The target is a bacterial phospholipase C/D domain-containing protein, possibly a single domain of it. Its site is a largely helical surface that mixes charged and aromatic side chains, and the binder is a nanobody (VHH). All structures and binding changes described here are computed predictions, not measurements.

Target sequence: MTMAGTMIHLVIAVRIAENIKKNGYKIRLADGSNIHFDKNMFIAGNICPDGIMERKNYERNMKLHTHFRDGIPDGDFGKNGTIKLFEKRMADFWREHCEDERVASGLYLGYITHMMTDKRFILYERPKYFQNISKIGLTERDRETFVYFNKDTDLVDFKLVKEMPELSEAEKILRETRDYYIKNMITKEELDKSRRWIIKYFFEEKHIEENSKFLDYNSILKFCGDTVNYILDRLKNESYLDA

Starting nanobody: EVQLVESGGGVVQPGGSLRLSCAASGFTSGYYIMYWYRQAAGIERELIASIYFPGLTSYVKSVKGRFTISRDNSENTMYLQMNSLRAEDTGLYYCAKLEIPDVDLWSSRRHQKKYWGQGTLVTVSS

Computed backbone of the complex, before any changes:
């Protein structure tokens, strides 16, 4: 899947969380009740969907499942009602985990925020990537296209870590926030391993400082700002927040 | 049975050149990323150059323009051409090979298994 990198998710999540706290919003659960918004749990929730990759005998269809895309190939997202199905699955997930979110105080809100970010990335940034790399003759059918995507995603993420103060805050939160799971989907052990891997890979290891070639950094900065606004409007207007 | 064997290290004067080789054996077909790392005494091993399967290369700023990573068409041997060598280039040079499993090319960073050579010593002395 050509999806937003982990640091893009975290920049957006920290900005959303700061807005929610500044305005004193509460989480509005599917049963209509309001609960406290825990910023740390929300940030943790934003890295949960990819935690499935720590599962023993991991297969790609498991990641499609945690991203509400069962039966939706990567090339088909946005076609033939796939967005409507994805949106229905996200709404069902929110309702099914009402009581889980009451305890977890932001974890499941963070989970669906990750889904909203990936949706926007697939619709707005992924086409730009494919357009840019087509200039060297590569298409969606070429394996090299996805090797370059992985490299550029890392380079963007590494540069974000150096430049965005939100990611210093995210690192602190990831180190302090533990012992959570996504009920019936991702275990506590898998999410703990995923969290430790993210800390090690993005915040502790040294990486090459180089500009991405086909995934444009300035386009990603604008995407982050636009996506924060989109998600905040959506959370307020679709009754995820008591605003 | 996977092996990486570095060679070509030695003693060289500042401004000189060396060519390091990394011979790879026992790898199955697939996508690979190959790397050169170096380690100066008392410092953690640092990545200095990489070459991706399609021939895309990357370098850290301190070696860019002086070092060139390359590979032969068979992908069995990787090279590091080091020109304009400086005292600070002294260290143990390791090649590494990262196998990208086919199970999920797009998110494979977590499942990547990295293989290391034994290192070859480069000393730049004035």
């Amino acid at each position: 899947m050509t999806m937003a990198g982990t640091m893009i998710h975290l920049v957006i999540a920290v900005r959303i969380a700061e807005n929610i706290k500044k305005n004193g919003y509460k989480i509005r659960l599917a049963d209509g009740s309001n609960i406290h918004f825990d910023k740390n749990m929300f940030i943790a929730g934003n890295i949960c969907p990819d935690g499935i990759m720590e599962r023993k005998n991991y297969e790609r269809n498991m990641k499609l499942h945690t991203h509400f895309r069962d039966g939706i190939p990567d090339g088909d997202f946005g076609k033939n009602g796939t967005i409507k199905l994805f949106e229905k699955r996200m709404a069902d997930f929110w309702r099914e985990h009402c009581e889980d979110e009451r305890v977890a105080s932001g974890l499941y809100l963070g989970y669906i925020t990750h889904m909203m970010t990936d949706k926007r990335f697939i619709l707005y940034e992924r086409p730009k990537y494919f357009q840019n790399i087509s200039k060297i003759g590569l298409t969606e059918r070429d394996r090299e296209t996805f090797v370059y995507f992985n490299k550029d995603t890392d380079l963007v993420d590494f540069k974000l870590v150096k430049e965005m103060p939100e990611l210093s805050e995210a690192e602190k939160i990831l180190r302090e926030t533990r012992d959570y799971y996504i009920k019936n989907m991702i275990t506590k052990e898998e999410l703990d391993k995923s969290r430790r891997w993210i800390i090690k890979y993005f915040f502790e290891e040294k990486h090459i400082e180089e500009n991405s070639k086909f995934l444009d950094y300035n386009s990603i900065l604008k995407f982050c700002g636009d996506t924060v606004n989109y998600i905040l409007d959506r959370l307020k207007n679709e009754s995820y927040l008591d605003a | 049975e996977v092996q990486l064997v570095e060679s070509g290290g030695g003693v060289v004067q500042p401004g000189g050149s060396l060519r390091l080789s990394c011979a790879a054996s026992g790898f199955t077909s697939g996508y690979y990323i190959m790397y050169w790392y170096r380690q100066a005494a008392g410092i953690e091993r640092e990545l200095i150059a990489s070459i991706y399967f399609p021939g895309l290369t990357s370098y850290v700023k301190s070696v860019k323009g002086r070092f060139t990573i390359s590979r032969d068409n068979s992908e069995n041997t990787m090279y590091l051409q080091m020109n304009s060598l400086r005292a600070e280039d002294t260290g143990l040079y390791y090649c590494a090979k990262l196998e990208i499993p086919d199970v999920d090319l797009w998110s494979s960073r977590r499942h990547q298994k990295k293989y290391w050579g034994q290192g070859t010593l480069v000393t730049v002395s004035s």

Numbering runs sequentially along each chain and follows no antibody scheme. Initially, the binder's CDR2 lies against target Y148, K151 and I208, while CDR3 reaches target M53, Y58, D154 and W197. Each candidate is built on and compared with the incumbent, the best design so far.

## Candidate 1: D104R

D104R reverses the charge of a CDR3 aspartate that hydrogen-bonds to target Y58. Predicted binding rises sharply, and the candidate becomes the incumbent. The arginine lies against target F146, hydrogen-bonds to the E140 backbone and pairs its own backbone with that of M1. Binder F53, T57 and W106 also gain contacts, so the benefit may reflect a broader resettling of the interface.

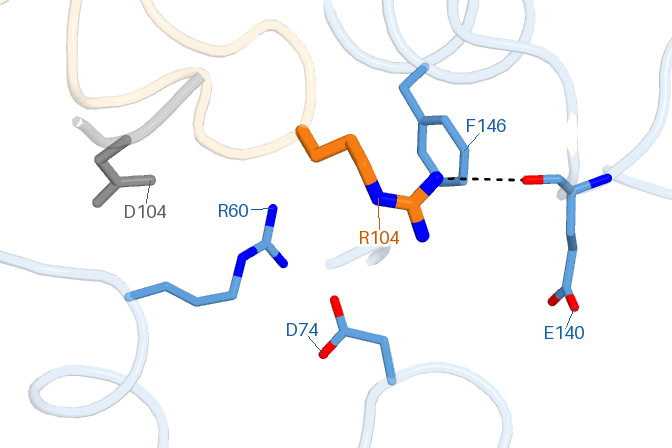
D104R near target R60, E140 and F146, with the old binder overlaid on the new pose (old side chain gray, new orange, target blue). These views use one predicted model apiece and draw its polar contacts as dashes; the text goes by what most predictions agree on, which may be fewer bonds.

## Candidate 2: W106Y

W106Y shrinks a CDR3 aromatic that rests on target N150. The prediction shows no clear movement in either direction, and the incumbent stays. Tyrosine keeps that contact, touches target T153 and hydrogen-bonds to D154, which may compensate for its smaller ring.

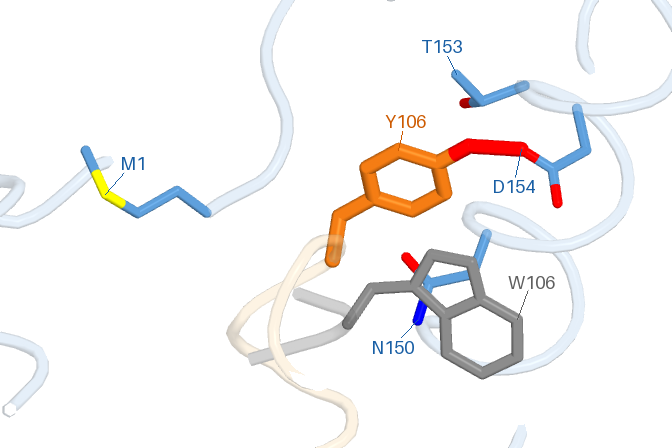
W106Y beside target N150, T153 and D154.

## Candidate 3: I100V, H111Q, Q112T

I100V and Q112T alter CDR3 residues with no persistent target contact, while H111Q replaces a histidine that touches target E54 and hydrogen-bonds to the M53 backbone. The model estimates improved binding, and all three mutations are carried forward. Glutamine retains the bond to target M53 but leaves E54, and the other two residues remain out of contact. The contacts do not explain the gain.

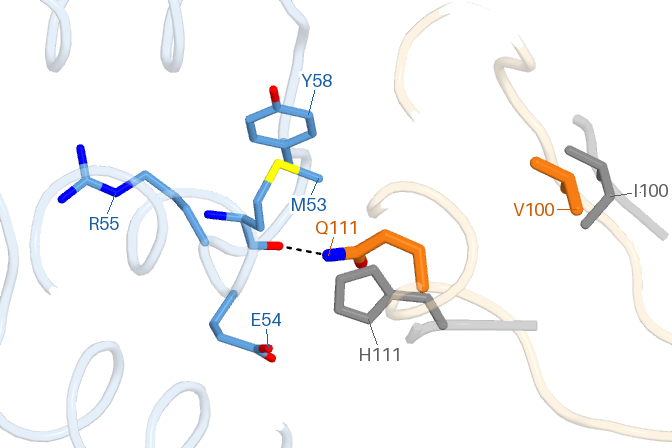
H111Q and I100V, shown with target M53, E54 and Y58.

## Candidate 4: V103I, R104E, S107M

V103I, R104E and S107M all fall in CDR3. The valine touches target R143 and V147, with a backbone hydrogen bond to N150; the arginine contacts target M1, R60, E140 and F146; the serine meets target M53. With these mutations, the binder is predicted to underperform the incumbent and is set aside.

Isoleucine only grazes target R143, glutamate forms a salt bridge with K63, and methionine moves to F146 and N150. Losing the valine's fit may be the cost, although no mutation is isolated.

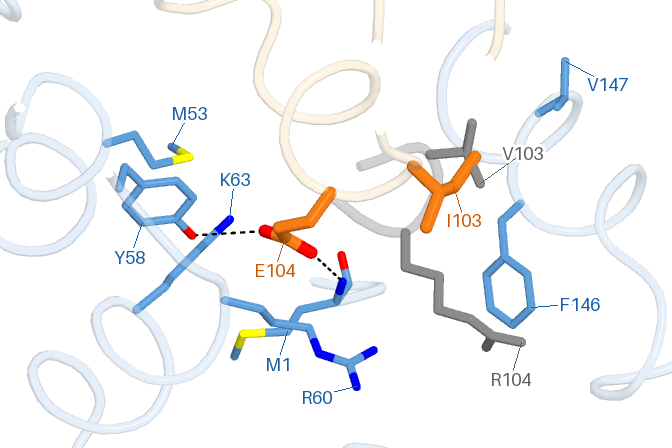
R104E and V103I near target M1, Y58, K63 and V147, with the old binder overlaid on the new pose.

## Candidate 5: L56T

L56T replaces a CDR2 leucine nestled against target Y148 and K151. The computed verdict is strongly detrimental, so leucine stays. Threonine scarcely reaches either residue, and binder F53 also loses target Y148. The shorter, more polar side chain probably cannot cover the tyrosine ring and the lysine's hydrocarbon stem.

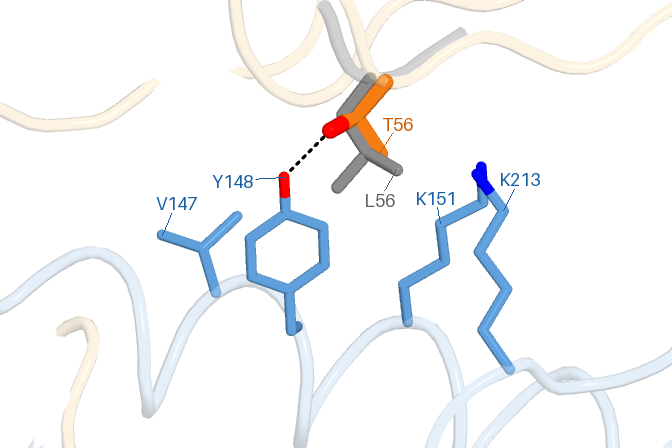
L56T beside target V147, Y148 and K151.

## Candidate 6: V103T

V103T introduces a hydroxyl at the CDR3 valine that contacts target R143, V147 and N150. Predicted binding stays about level, and valine is retained. Threonine reproduces the packing and the backbone hydrogen bond to target N150. The two side chains are nearly identical in shape, suggesting that fit matters more here than strict hydrophobicity.

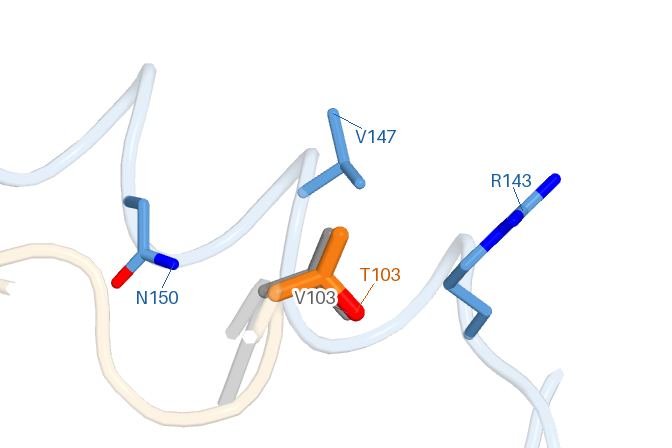
V103T with target R143, V147 and N150.

## Candidate 7: S50F

S50F puts a large ring in place of a CDR2 serine that just brushes target I208. The predicted direction for binding is steeply downward, and the mutation is dropped. Phenylalanine does settle against target I208, but binder R109 loses its contact with target W197. The added bulk may disturb how CDR3 sits, outweighing the local hydrophobic contact.

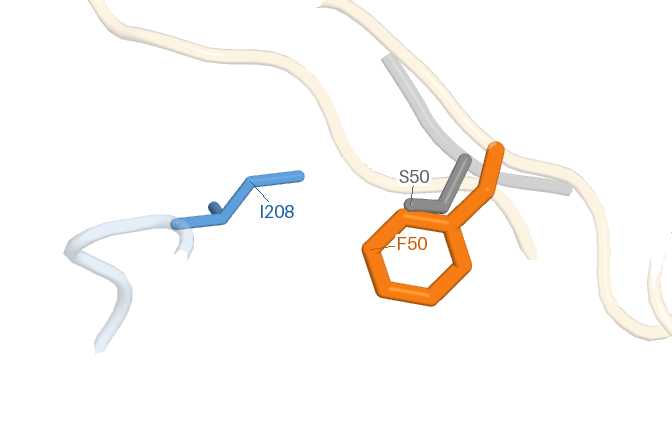
S50F next to target I208.

## Candidate 8: R104E, L105D

R104E and L105D make adjacent CDR3 positions acidic. The arginine contacts target M1, R60, E140 and F146, and the leucine leans on target Y58. The model estimates stronger binding, and both mutations enter the incumbent.

Glutamate keeps the contacts with target M1 and F146 and forms a salt bridge with R60. Aspartate hydrogen-bonds to target Y58 and pairs with K63, which binder S107 now also reaches. Acids plausibly suit this basic patch. Because R104E also appears in candidate 4, its value cannot be separated from the accompanying mutations.

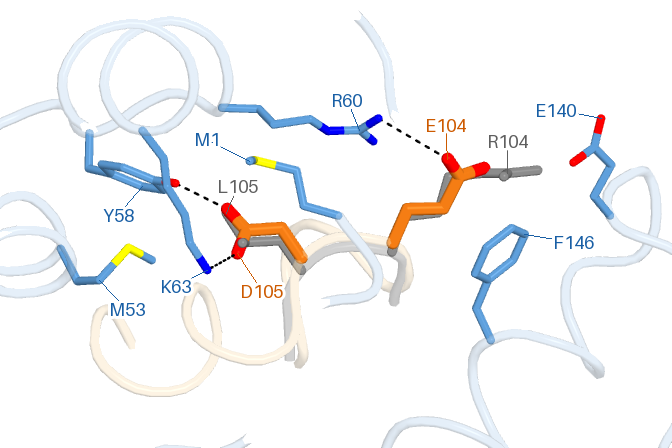
R104E and L105D among target M1, Y58, R60, K63 and F146.

## Candidate 9: S58D, R109F

S58D changes a CDR2 serine that hydrogen-bonds to target K151 and E210 and touches I208. R109F changes a CDR3 arginine that pairs with target D154 and lies along W197 and Y201. With both in place, the binder is expected to fall far short of the incumbent and is not kept.

Aspartate gains a salt bridge to target K151 but loses the bond to E210, which may repel it. Phenylalanine preserves the aromatic contacts but cannot pair with target D154, and binder W106 loses that residue too. Either mutation could be responsible.

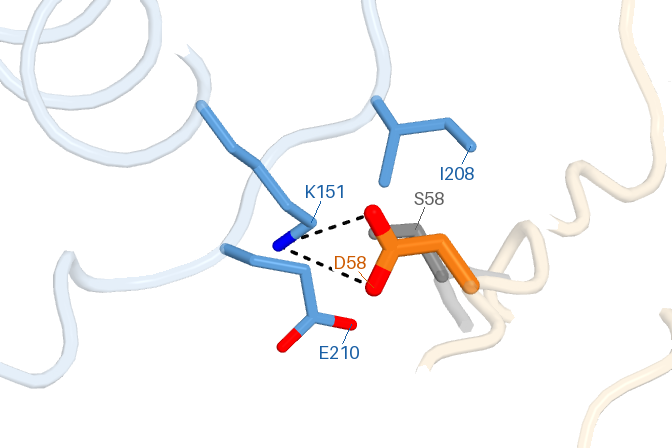
S58D with target K151, I208 and E210.

## Candidate 10: E104F, D105L

E104F and D105L substitute hydrophobic residues for the CDR3 acids paired with target R60 and K63. The modelled effect is detrimental, and the acids remain. Phenylalanine still meets target M1 and F146, and leucine rests against M53, Y58 and K63, but the salt bridges and the Y58 hydrogen bond disappear. Nonpolar contact seems an incomplete substitute at this patch.

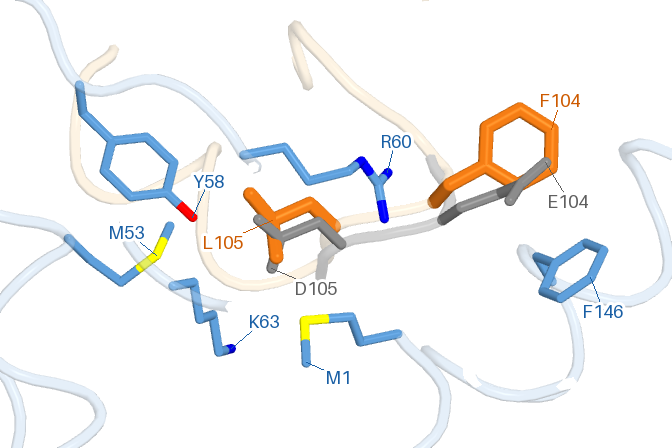
D105L and E104F near target Y58, R60, K63 and F146.

## Candidate 11: F53Y, S108F, R110E

F53Y alters a CDR2 ring seated against target E144, V147 and Y148. In CDR3, S108F enlarges a serine that skims target M53, and R110E reverses an arginine that pairs with target E54, hydrogen-bonds to S194 and touches M53 and W197. Predicted binding drops sharply, and none is retained.

The pose shifts: tyrosine keeps only target E144, the new phenylalanine meets Y201, and glutamate has no lasting contact. Placing an acid near target E54 is a likely cause, though the other mutations may contribute.

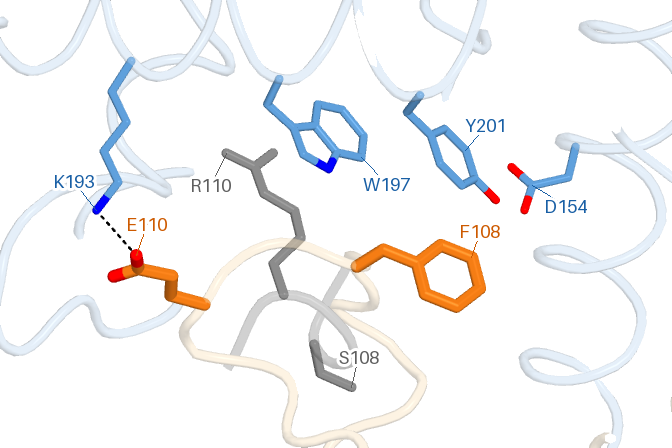
R110E and S108F near target D154, K193, W197 and Y201, with the old binder overlaid on the new pose.

## Candidate 12: L56I, R109P

L56I moves the branch point of the leucine against target Y148 and K151, and R109P replaces the arginine that engages target D154, W197 and Y201. The prediction points to weaker binding, so the incumbent stands. Isoleucine trades target K151 for V147, proline makes no stable contact, and binder F53 loses target V147 and Y148. Both the missing arginine and looser CDR2 packing could matter.

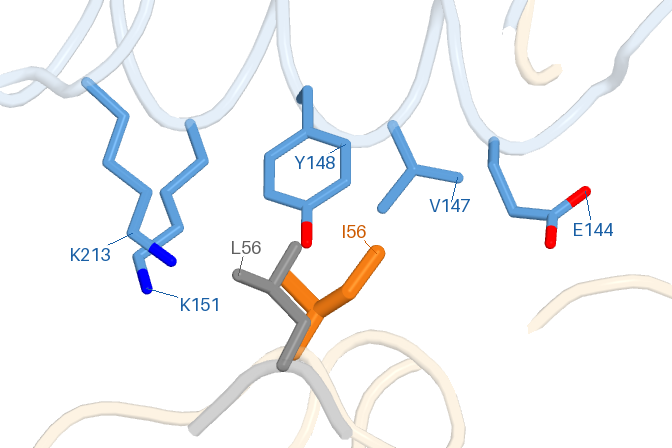
L56I beside target V147, Y148 and K151.

## Candidate 13: D102W

D102W replaces a CDR3 aspartate that forms a salt bridge with target R60. The model estimates essentially unchanged binding, and aspartate stays. Tryptophan lies against target Y58 and R60, while binder E104 also loses its salt bridge to that arginine. Charge pairing with target R60 therefore seems replaceable, perhaps because the broad ring supplies compensating contact.

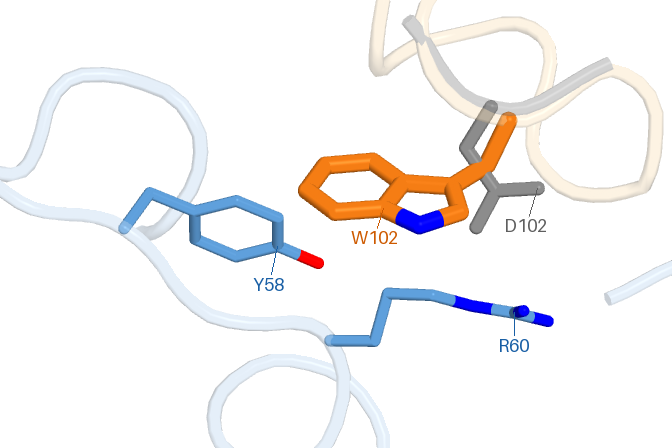
D102W with target Y58 and R60.

## Candidate 14: L56I, W106P, R109I

L56I again alters the leucine on target Y148 and K151. W106P removes a tryptophan that touches target N150 and now hydrogen-bonds to D154, and R109I removes the arginine paired with that same aspartate. So mutated, the binder is predicted to trail the incumbent and is discarded.

Binder I56 shifts toward target V147, proline meets target F149, N150 and T153, and binder I109 keeps target W197 and Y201. Neither new CDR3 residue engages target D154, which may account for part of the decline.

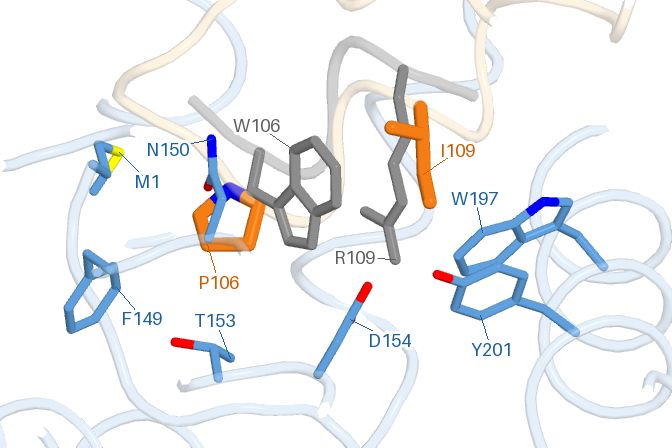
W106P and R109I among target N150, D154, W197 and Y201.

## Candidate 15: Y31L, V103L

Y31L replaces a CDR1 tyrosine resting on target V147, and V103L lengthens the valine set against target R143, F146 and V147. The computed verdict is strongly unfavorable, and neither is kept. Binder L31 leaves target V147 and only grazes R143, while binder L103 loses target F146 but retains its other contacts. Poorer fit along this helix is a plausible cause, with neither mutation tested alone.

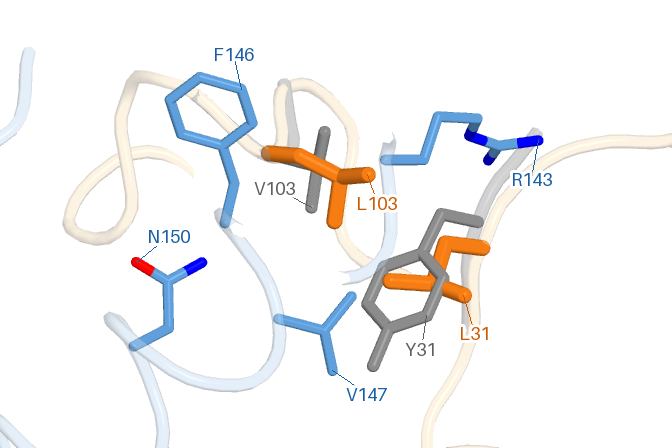
V103L and Y31L near target R143, F146 and V147.

## Candidate 16: Y31R, D105L

Y31R replaces the same tyrosine on target V147, and D105L removes the aspartate bonded to target Y58 and K63. Predicted binding falls steeply, leaving the incumbent in place. The arginine sits close to target R143, and leucine touches only Y58. Binder E104 also loses its backbone bond to target M1. Repulsion between the arginines probably compounds the loss of polar contacts.

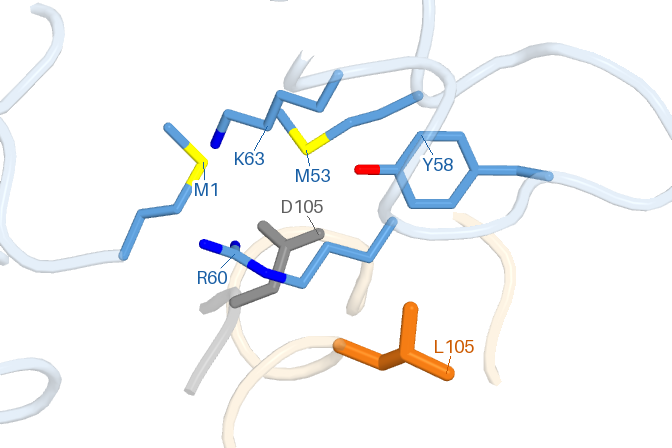
D105L with target Y58, R60 and K63.

## The best design and the target's preferences

Candidate 8 is the best overall, with a confidently modelled interface and much stronger predicted binding than the start. It carries I100V, D104E, L105D, H111Q and Q112T.

Final sequence: EVQLVESGGGVVQPGGSLRLSCAASGFTSGYYIMYWYRQAAGIERELIASIYFPGLTSYVKSVKGRFTISRDNSENTMYLQMNSLRAEDTGLYYCAKLEVPDVEDWSSRRQTKKYWGQGTLVTVSS

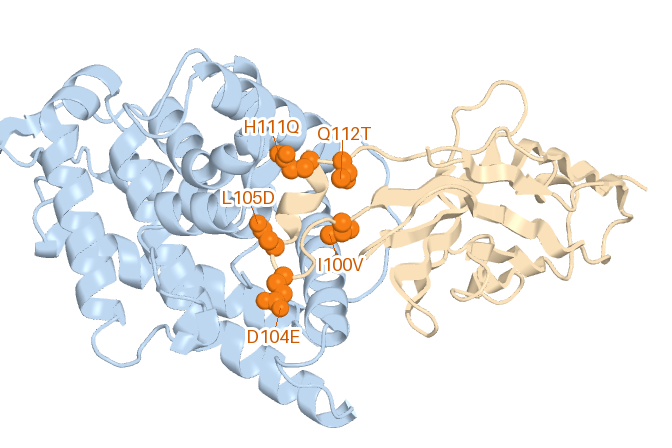
The final complex, with the target pale blue, the binder pale orange and side chains that differ from the start as orange spheres.

The predictions favor a CDR3 whose charges complement the target's. Acids at binder positions 104 and 105 together suit the patch of target Y58, R60 and K63, although pairing with R60 appears replaceable and binder position 102 accepts tryptophan. Arginines at binder 109 and 110 pair with target D154 and E54 while covering W197. Evidence for these charge preferences comes from combined mutations.

Along the helix bearing target V147 and Y148, the predictions favor close fit: leucine at binder 56, valine or threonine at 103, tryptophan or tyrosine at 106 and, less certainly, tyrosine at 31 and phenylalanine at 53. Serine at binder 58 appears to suit the mixed charges of target K151 and E210.

The clearest things to avoid are a bulky ring at binder 50 and a short polar residue at 56. More tentatively, the predictions disfavor larger side chains at binder 103, a positive charge beside target R143, and acids facing target E54 or E210.